# Designing a nanobody against a Desulfosporosinus 3D domain-containing protein

The target sequence: MGGLRPNLVVLFDTLPIGARVIVGTDSSEWVGNYGGVIDGVLFLTNARLFSNVGNPIDGIQSVVRIPIINLQYVSY

The starting nanobody: EVQLVESGGGLVQAGGSLGLSCSASGLTSSDYFMGWYRQAPGKQREFVARIHVFGYTRYADTVKGRFTISRDNAKNTVYLQMNSLKPEDTAVYYCSSVDFYPDRYWGQGTLVTVSS

Predicted starting complex, target first:
């Protein structure tokens, strides 16, 4: 499967609310459920931050807000 | 109880190929990720590849084009085909999954040694 990369705006428009996603930022990633995008901010529910080595950094958070401009990748 | 069991590790010459598999049991959600991490001696564990239940994949930059992750949903099994192996790929390879809550689970690891 080649390097087809969906536009993040288009991807987030097609994901159902609640879909499990992993989103990467600097040196860590959030695992959570897709909660929609409002004004360029991604909302995740039941989200937990993991380091790049896979260790949890903190507890589960009910809602997390992540500016889409800070995203480096999305696993959906 | 979630259990992940890896197999397929071994000794291989540089430039060679090796296939790993990981069988999962006890997963209670149909929407989850499975994947592979590896840990070389004296280094921190690092991400290698992951696959979503729907087949979407992500790879670490260091393995793109050489490694392929795939899954058989009927068997709850994930595979890692490793081609063009380098000594730098020597590591214990861990299967991992992350579920709904989310919790991350780890297998016992399988050793891959790539000799020059």
């Amino acid at each position: 499967m080649g390097g087809l990369r969906p536009n993040l705006v288009v991807l987030f428009d097609t994901l159902p609310i609640g879909a499990r996603v992993i989103v990467g930022t600097d040196s860590s990633e959030w695992v959570g459920n897709y909660g929609g995008v409002i004004d360029g901010v991604l909302f995740l529910t039941n989200a937990r931050l993991f380091s790049n080595v896979g260790n949890p950094i903190d507890g589960i958070q009910s809602v997390v807000r992540i500016p889409i401009i800070n995203l480096q990748y999305v696993s959906y | 109880e979630v259990q992940l069991v890896e197999s397929g590790g071994g000794l291989v010459q540089a430039g060679g190929s090796l296939g790993l598999s990981c069988s999962a049991s006890g997963l209670t959600s149909s929407d989850y990720f499975m994947g592979w991490y590896r840990q070389a001696p004296g280094k921190q564990r690092e991400f290698v590849a992951r696959i979503h239940v729907f087949g979407y994949t992500r790879y670490a930059d260091t393995v793109k084009g050489r490694f392929t992750i795939s899954r058989d949903n009927a068997k709850n099994t994930v595979y890692l085909q490793m081609n063009s192996l380098k000594p730098e790929d020597t590591a214990v390879y861990y299967c991992s999954s992350v579920d709904f809550y989310p919790d991350r689970y780890w297998g016992q690891g399988t050793l891959v040694t790539v000799s020059s």

The site spans target strands carrying charged Arg20, Glu29 and Arg48 alongside hydrophobic Ile22, Val31 and Phe50. It also includes the target's loop around Val53 and its last residues, Tyr73 to Tyr76. Numbering is sequential along each chain, with no antibody scheme, and residues below are the binder's unless marked as the target's.

All structures and binding effects here are computed, not measured, and may be mistaken. Each step makes replacements in the best design so far, the incumbent.

Step 1. What does H52N/F100D/P102Y do? Prediction: affinity is expected to stay about level, so the starting design remains the incumbent. In CDR3, Asp100 trades a backbone hydrogen bond to target Arg20 for a salt bridge, and Tyr102 hydrogen-bonds to target Asn33. In CDR2, Asn52 keeps the hydrogen bond to target Tyr76 but loses the packing. The pose shifts and sheds other contacts, perhaps cancelling the gains.

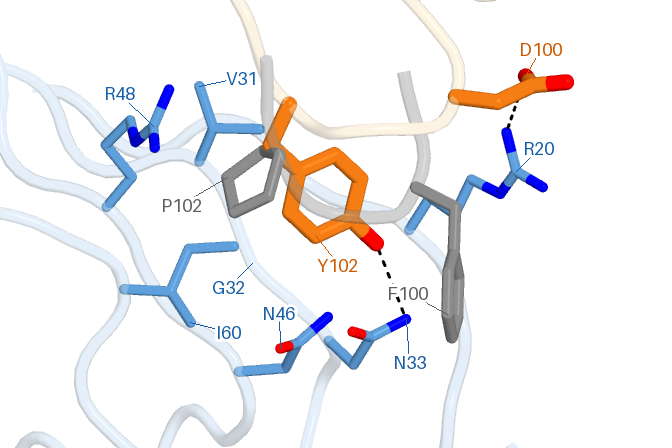
P102Y and F100D near target Arg20, Val31 and Asn33, with old side chains gray, new ones orange and target residues blue. Dashes in these pictures mark polar contacts in a single prediction; the text counts only contacts that most of the models share.

Step 2. How does Y56F/R104P fare? Prediction: it is expected to hurt. Arg104 in CDR3 pairs with target Glu29 and rests against target Phe50, while Tyr56 in CDR2 lies against target Tyr76. Proline removes the charge and constrains the backbone, and phenylalanine drops a hydroxyl. Either could matter, as no reliable pose emerges.

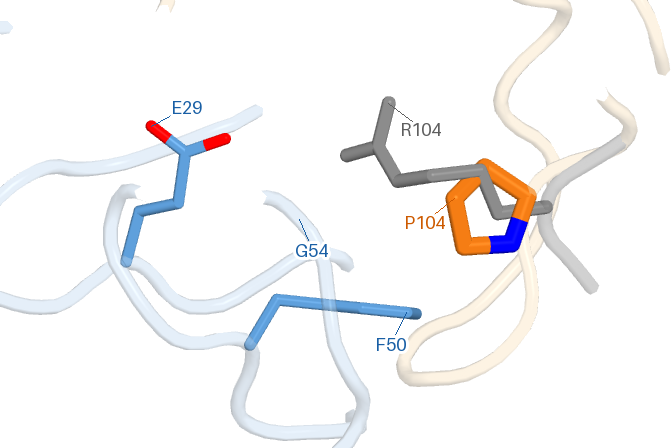
R104P laid onto the incumbent's pose, near target Glu29, Phe50 and Gly54.

Step 3. What about R58E/R104S? Prediction: the pair is expected to reduce affinity. Serine cannot replace the salt bridge from Arg104 to target Glu29, and Glu58 reverses a CDR2 charge beside target Tyr73. The variant's placement is uncertain, so the lost bridge is only a plausible cause.

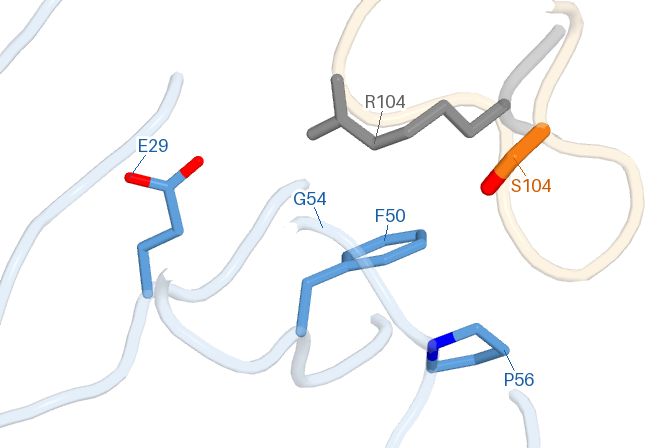
R104S overlaid on the incumbent's pose, beside target Glu29 and Phe50.

Step 4. Does F33I/Y101G change binding? Prediction: it is expected to hurt. Phe33 in CDR1 nestles among target Arg20, Val21, Ile22, Ser75 and Tyr76, whereas Tyr101 only grazes the surface. No dependable pose results. Isoleucine may fill the ring's space poorly, and glycine may loosen CDR3.

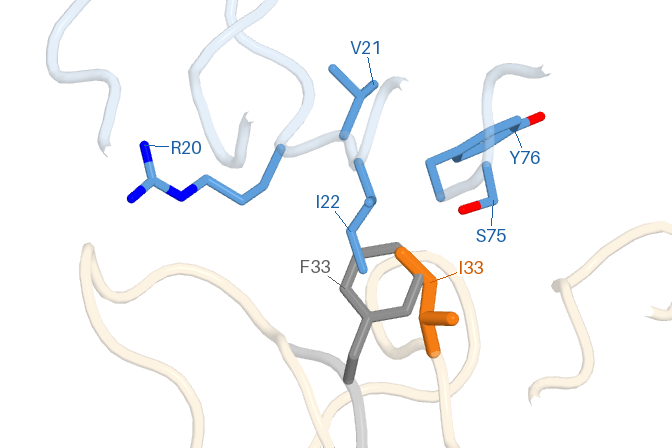
F33I among target Arg20, Ile22 and Tyr76.

Step 5. What follows from F100L/Y101M? Prediction: little change in affinity is expected, and the incumbent stays. Leu100 keeps the backbone hydrogen bond to target Arg20, and both new residues add backbone bonds to target Asn46. Neither aromatic ring seems essential here.

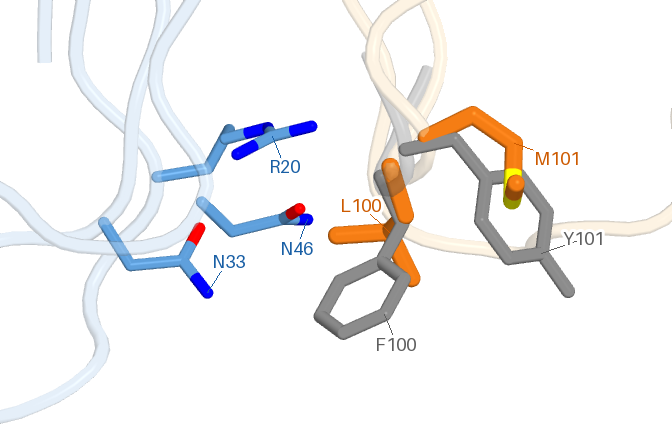
F100L and Y101M near target Arg20 and Asn46.

Step 6. How does R50Y/P102L compare? Prediction: these replacements are expected to reduce affinity. Arg50 in CDR2 bridges to target Glu29 and hydrogen-bonds to target Ser75, while Pro102 sits against target Val31, Arg48 and Ile60. Losing arginine's charge or proline's rigidity could be responsible, though the new contacts are unresolved.

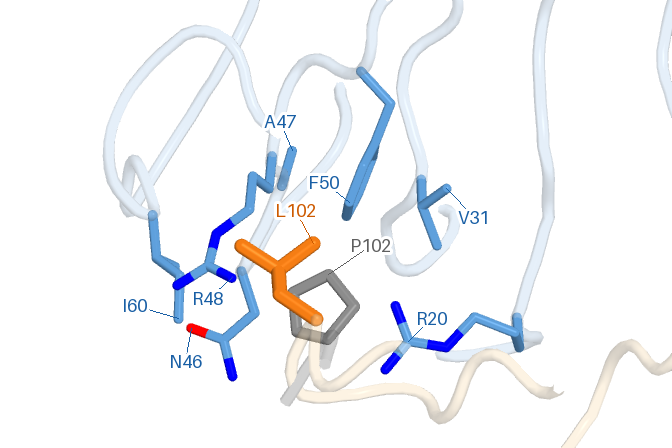
P102L placed on the incumbent's pose, near target Val31, Arg48 and Ile60.

Step 7. And F33L/R58I? Prediction: this is expected to hurt. Leucine stays hydrophobic but may not match the flat ring's fit against target Ile22 and its neighbors. Isoleucine also replaces the arginine beside target Tyr73, and without a trustworthy pose the cause stays open.

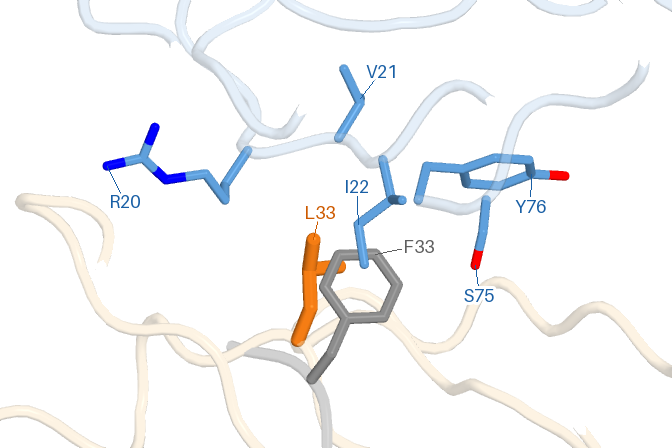
F33L among target Val21, Ile22 and Ser75.

Step 8. What does Y56R/R58S do? Prediction: it is expected to enhance affinity greatly, and becomes the incumbent. Arg56 keeps tyrosine's packing against target Tyr76 and adds a hydrogen bond. Ser58 hydrogen-bonds to target Ser75, while framework Phe47 takes over the contact with target Tyr73. Better polar pairing with the target's tail may outweigh the hydrogen bonds that Arg45 loses.

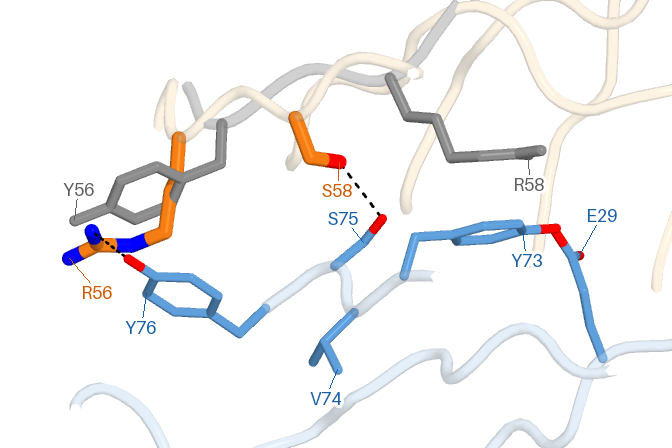
R58S and Y56R beside target Tyr73, Ser75 and Tyr76.

Step 9. How does H52N/P102Y fare? Prediction: the pair is expected to help, and is carried forward. His52 now only brushes target Tyr76, whereas Asn52 lies against it and bonds to its backbone. Tyr102 preserves proline's backbone bond to target Arg48 and adds hydrogen bonds to target Arg20 and Asn33. Both replacements appear in the neutral step 1, so their value seems to depend on the surrounding sequence.

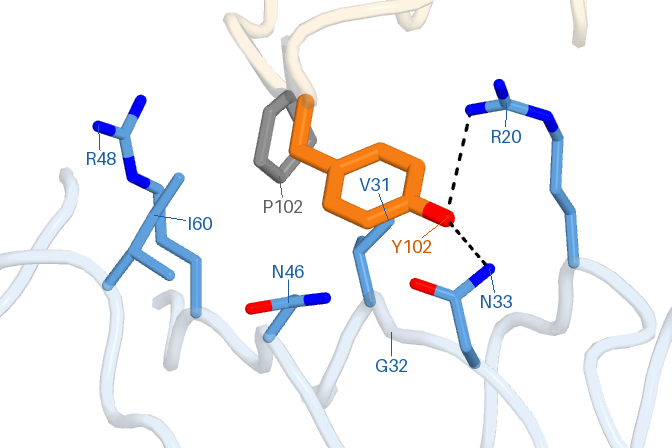
P102Y near target Arg20, Asn33 and Arg48.

Step 10. What happens with R56Y/Y102P? Prediction: these reversions are expected to reduce affinity. Tyr56 scarcely reaches target Tyr76, and Pro102 gives up the bonds to target Arg20 and Asn33. The lost hydrogen bonds are a likely cause.

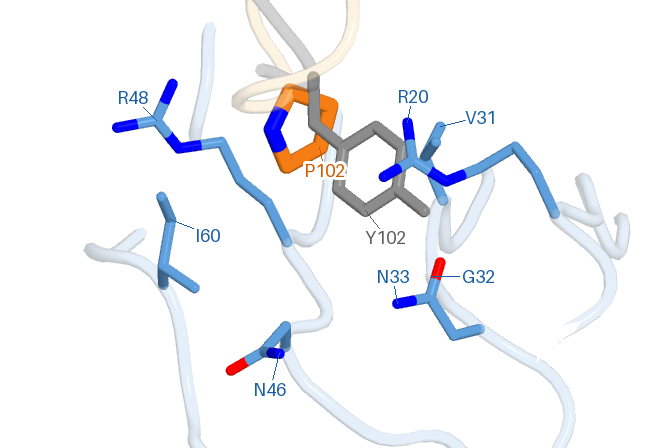
Y102P near target Arg20, Val31 and Asn33.

Step 11. And N52H/R56Y/Y102P? Prediction: this is expected to hurt badly. It differs from step 10 only in losing Asn52, which bonds to the backbone of target Tyr76, and now no clear pose is found. That suggests asparagine contributes in its own right, at least in this background.

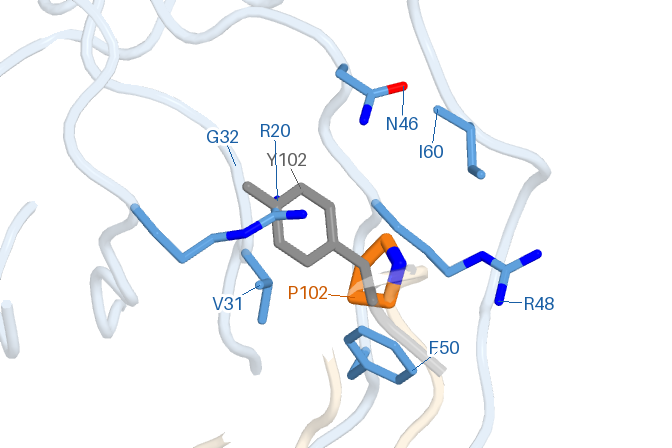
Y102P beside target Val31, Arg48 and Ile60.

Step 12. What comes of N52G/R56H/F100L? Prediction: the trio is expected to reduce affinity sharply. Both residues that hydrogen-bond to target Tyr76 change, as does the ring against target Arg20, and the pose becomes uncertain. Since Leu100 is tolerated in step 5, the CDR2 changes are the likelier cause.

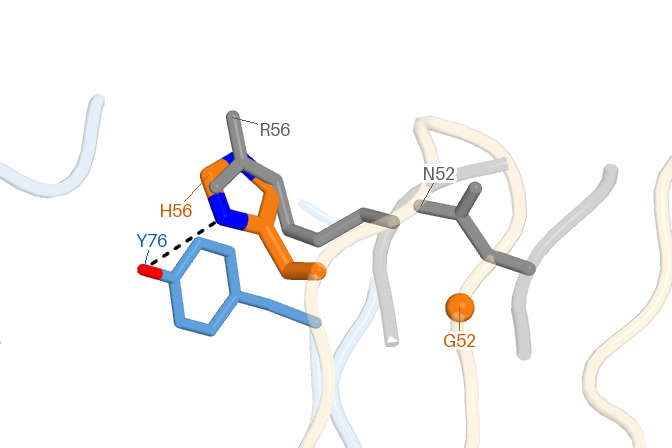
R56H and N52G beside target Tyr76.

Step 13. How does Y32R/D103G compare? Prediction: it is expected to hurt considerably. Tyr32 in CDR1 leans on target Arg20, where another arginine could be repelled. Glycine in CDR3 removes the salt bridge from Asp103 to target Arg48. No reliable pose is available to check either explanation.

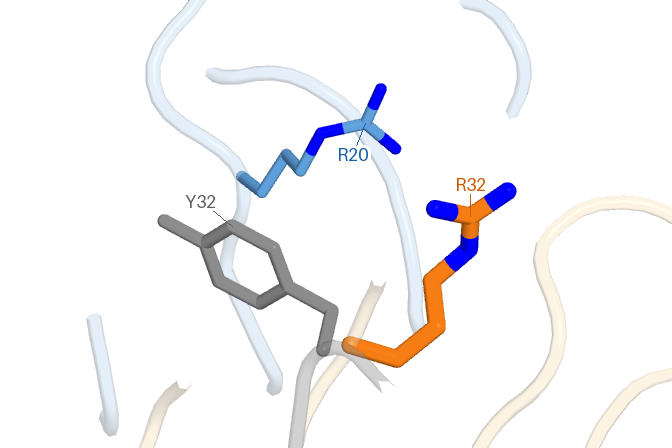
Y32R laid onto the incumbent's pose, beside target Arg20.

Step 14. What about F33L/Y102L? Prediction: a large reduction in affinity is expected. Leucines replace the ring against target Ile22 and the tyrosine bonded to target Arg20 and Asn33. The new arrangement is unclear, but hydrophobicity alone seems insufficient at one or both positions.

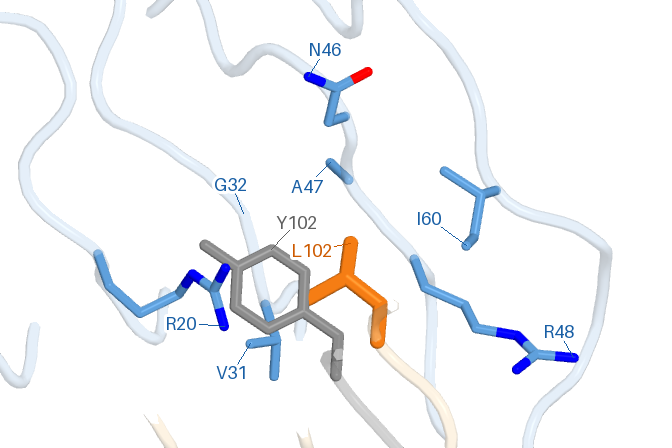
Y102L near target Arg20, Val31 and Arg48.

Step 15. What does Y101V/D103W do? Prediction: it is expected to hurt greatly. Neither new residue holds a lasting contact. The salt bridge to target Arg48 disappears, and neighboring Tyr102 loses its bonds to target Arg20 and Arg48. Tyr101 makes little contact to begin with, so losing the aspartate probably matters more.

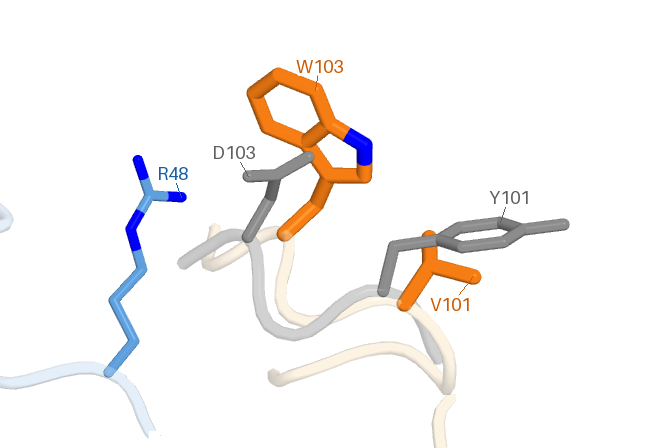
D103W and Y101V near target Arg48.

Step 16. How does N52S/Y101W/R104S fare? Prediction: this set is expected to reduce affinity substantially. Ser104 cannot form the salt bridge to target Glu29, Ser52 may fall short of target Tyr76, and Trp101 adds bulk at the interface's edge. With no settled pose, their shares are unknown.

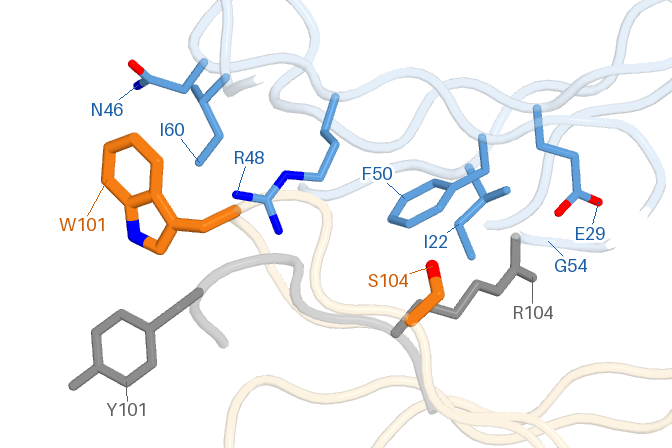
R104S and Y101W overlaid on the incumbent's pose, near target Glu29, Arg48 and Phe50.

Step 17. What follows from D31Q/F100D/R104K? Prediction: it is expected to enhance affinity, making a new incumbent. Asp100 replaces packing and a backbone bond with a salt bridge to target Arg20, although Tyr102 loses its bond to that residue. Lys104 retains arginine's contacts with target Glu29 and Phe50, and position 31 stays off the interface. The new charge pair is a plausible source of the gain, but is not tested alone.

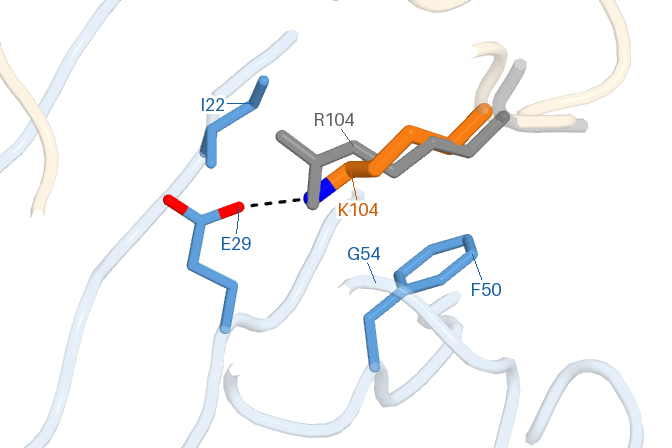
R104K beside target Glu29 and Phe50.

Step 18. Does R56Y/S58Y change binding? Prediction: the pair is expected to hurt. The tyrosines lie against target Tyr73, Ser75 and Tyr76, but the hydrogen bonds from both positions vanish. Aromatic packing appears a poor substitute for polar contacts here.

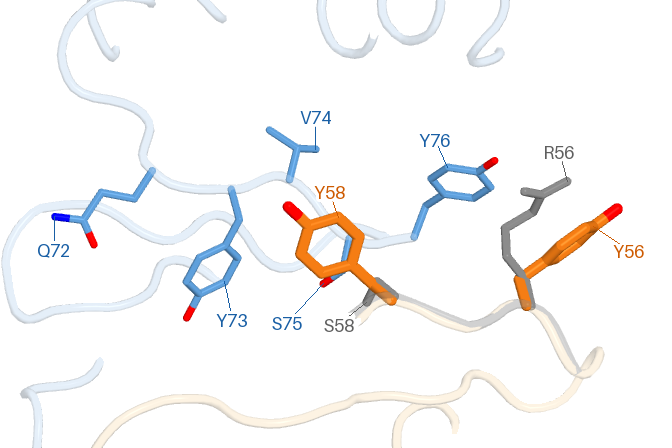
S58Y and R56Y along target Tyr73, Ser75 and Tyr76.

Step 19. What happens with Y32D/V98L? Prediction: it is expected to reduce affinity markedly. Asp32 turns packing on target Arg20 into a salt bridge, and Leu98 presses on target Ile22 and Val31, which valine only skims. However, Asp100 loses its own bridge and Phe33 loses contact with target Val21. The aspartates may compete, or leucine may crowd the ring, but the contacts do not fully explain so large a drop.

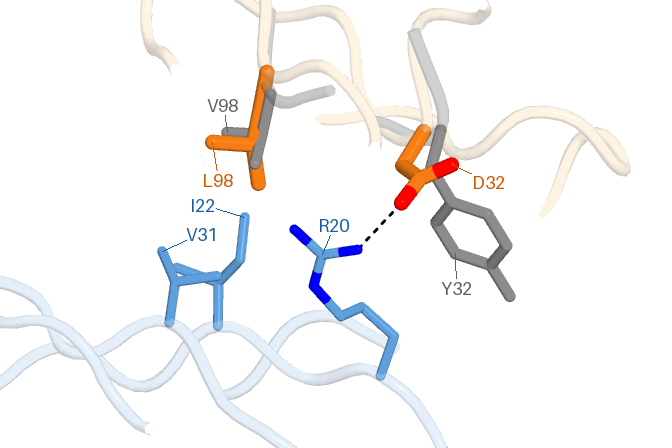
V98L and Y32D near target Arg20, Ile22 and Val31.

The best design comes from step 17 and carries D31Q/H52N/Y56R/R58S/F100D/P102Y/R104K, accumulated in steps 8, 9 and 17. Its interface is confidently modelled, and it is predicted to bind far better than the start.

Its sequence: EVQLVESGGGLVQAGGSLGLSCSASGLTSSQYFMGWYRQAPGKQREFVARINVFGRTSYADTVKGRFTISRDNAKNTVYLQMNSLKPEDTAVYYCSSVDDYYDKYWGQGTLVTVSS

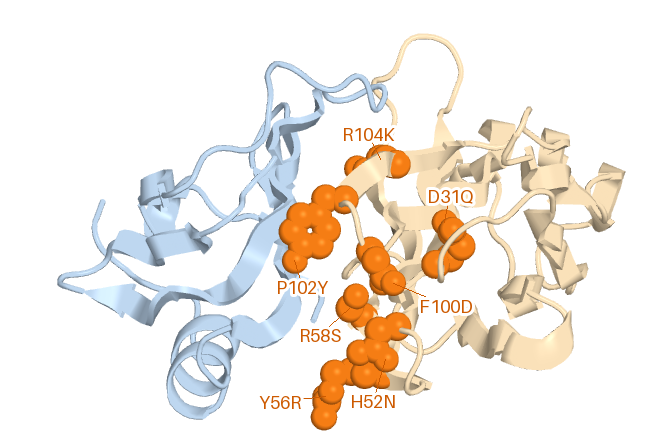
The final complex, with the target pale blue, the binder pale orange and side chains that differ from the start as orange spheres.

So what does this target want? The predictions favor an aromatic Phe33 against the patch around target Ile22, surrounded by matched charges: Arg50 and a lysine or arginine at 104 for target Glu29, Asp100 for target Arg20, and Asp103 for target Arg48. They also favor hydrogen bonds from Asn52, Arg56 and Ser58 to target Ser75 and Tyr76, and a Tyr102 that covers target Val31 while bonding to target Asn33.

They disfavor aliphatic replacements for Phe33, leucine at 102, uncharged residues at 50, 103 or 104, tyrosines at 56 and 58, and a charge of either sign at 32. Because the replacements come in groups, each of these preferences remains an inference.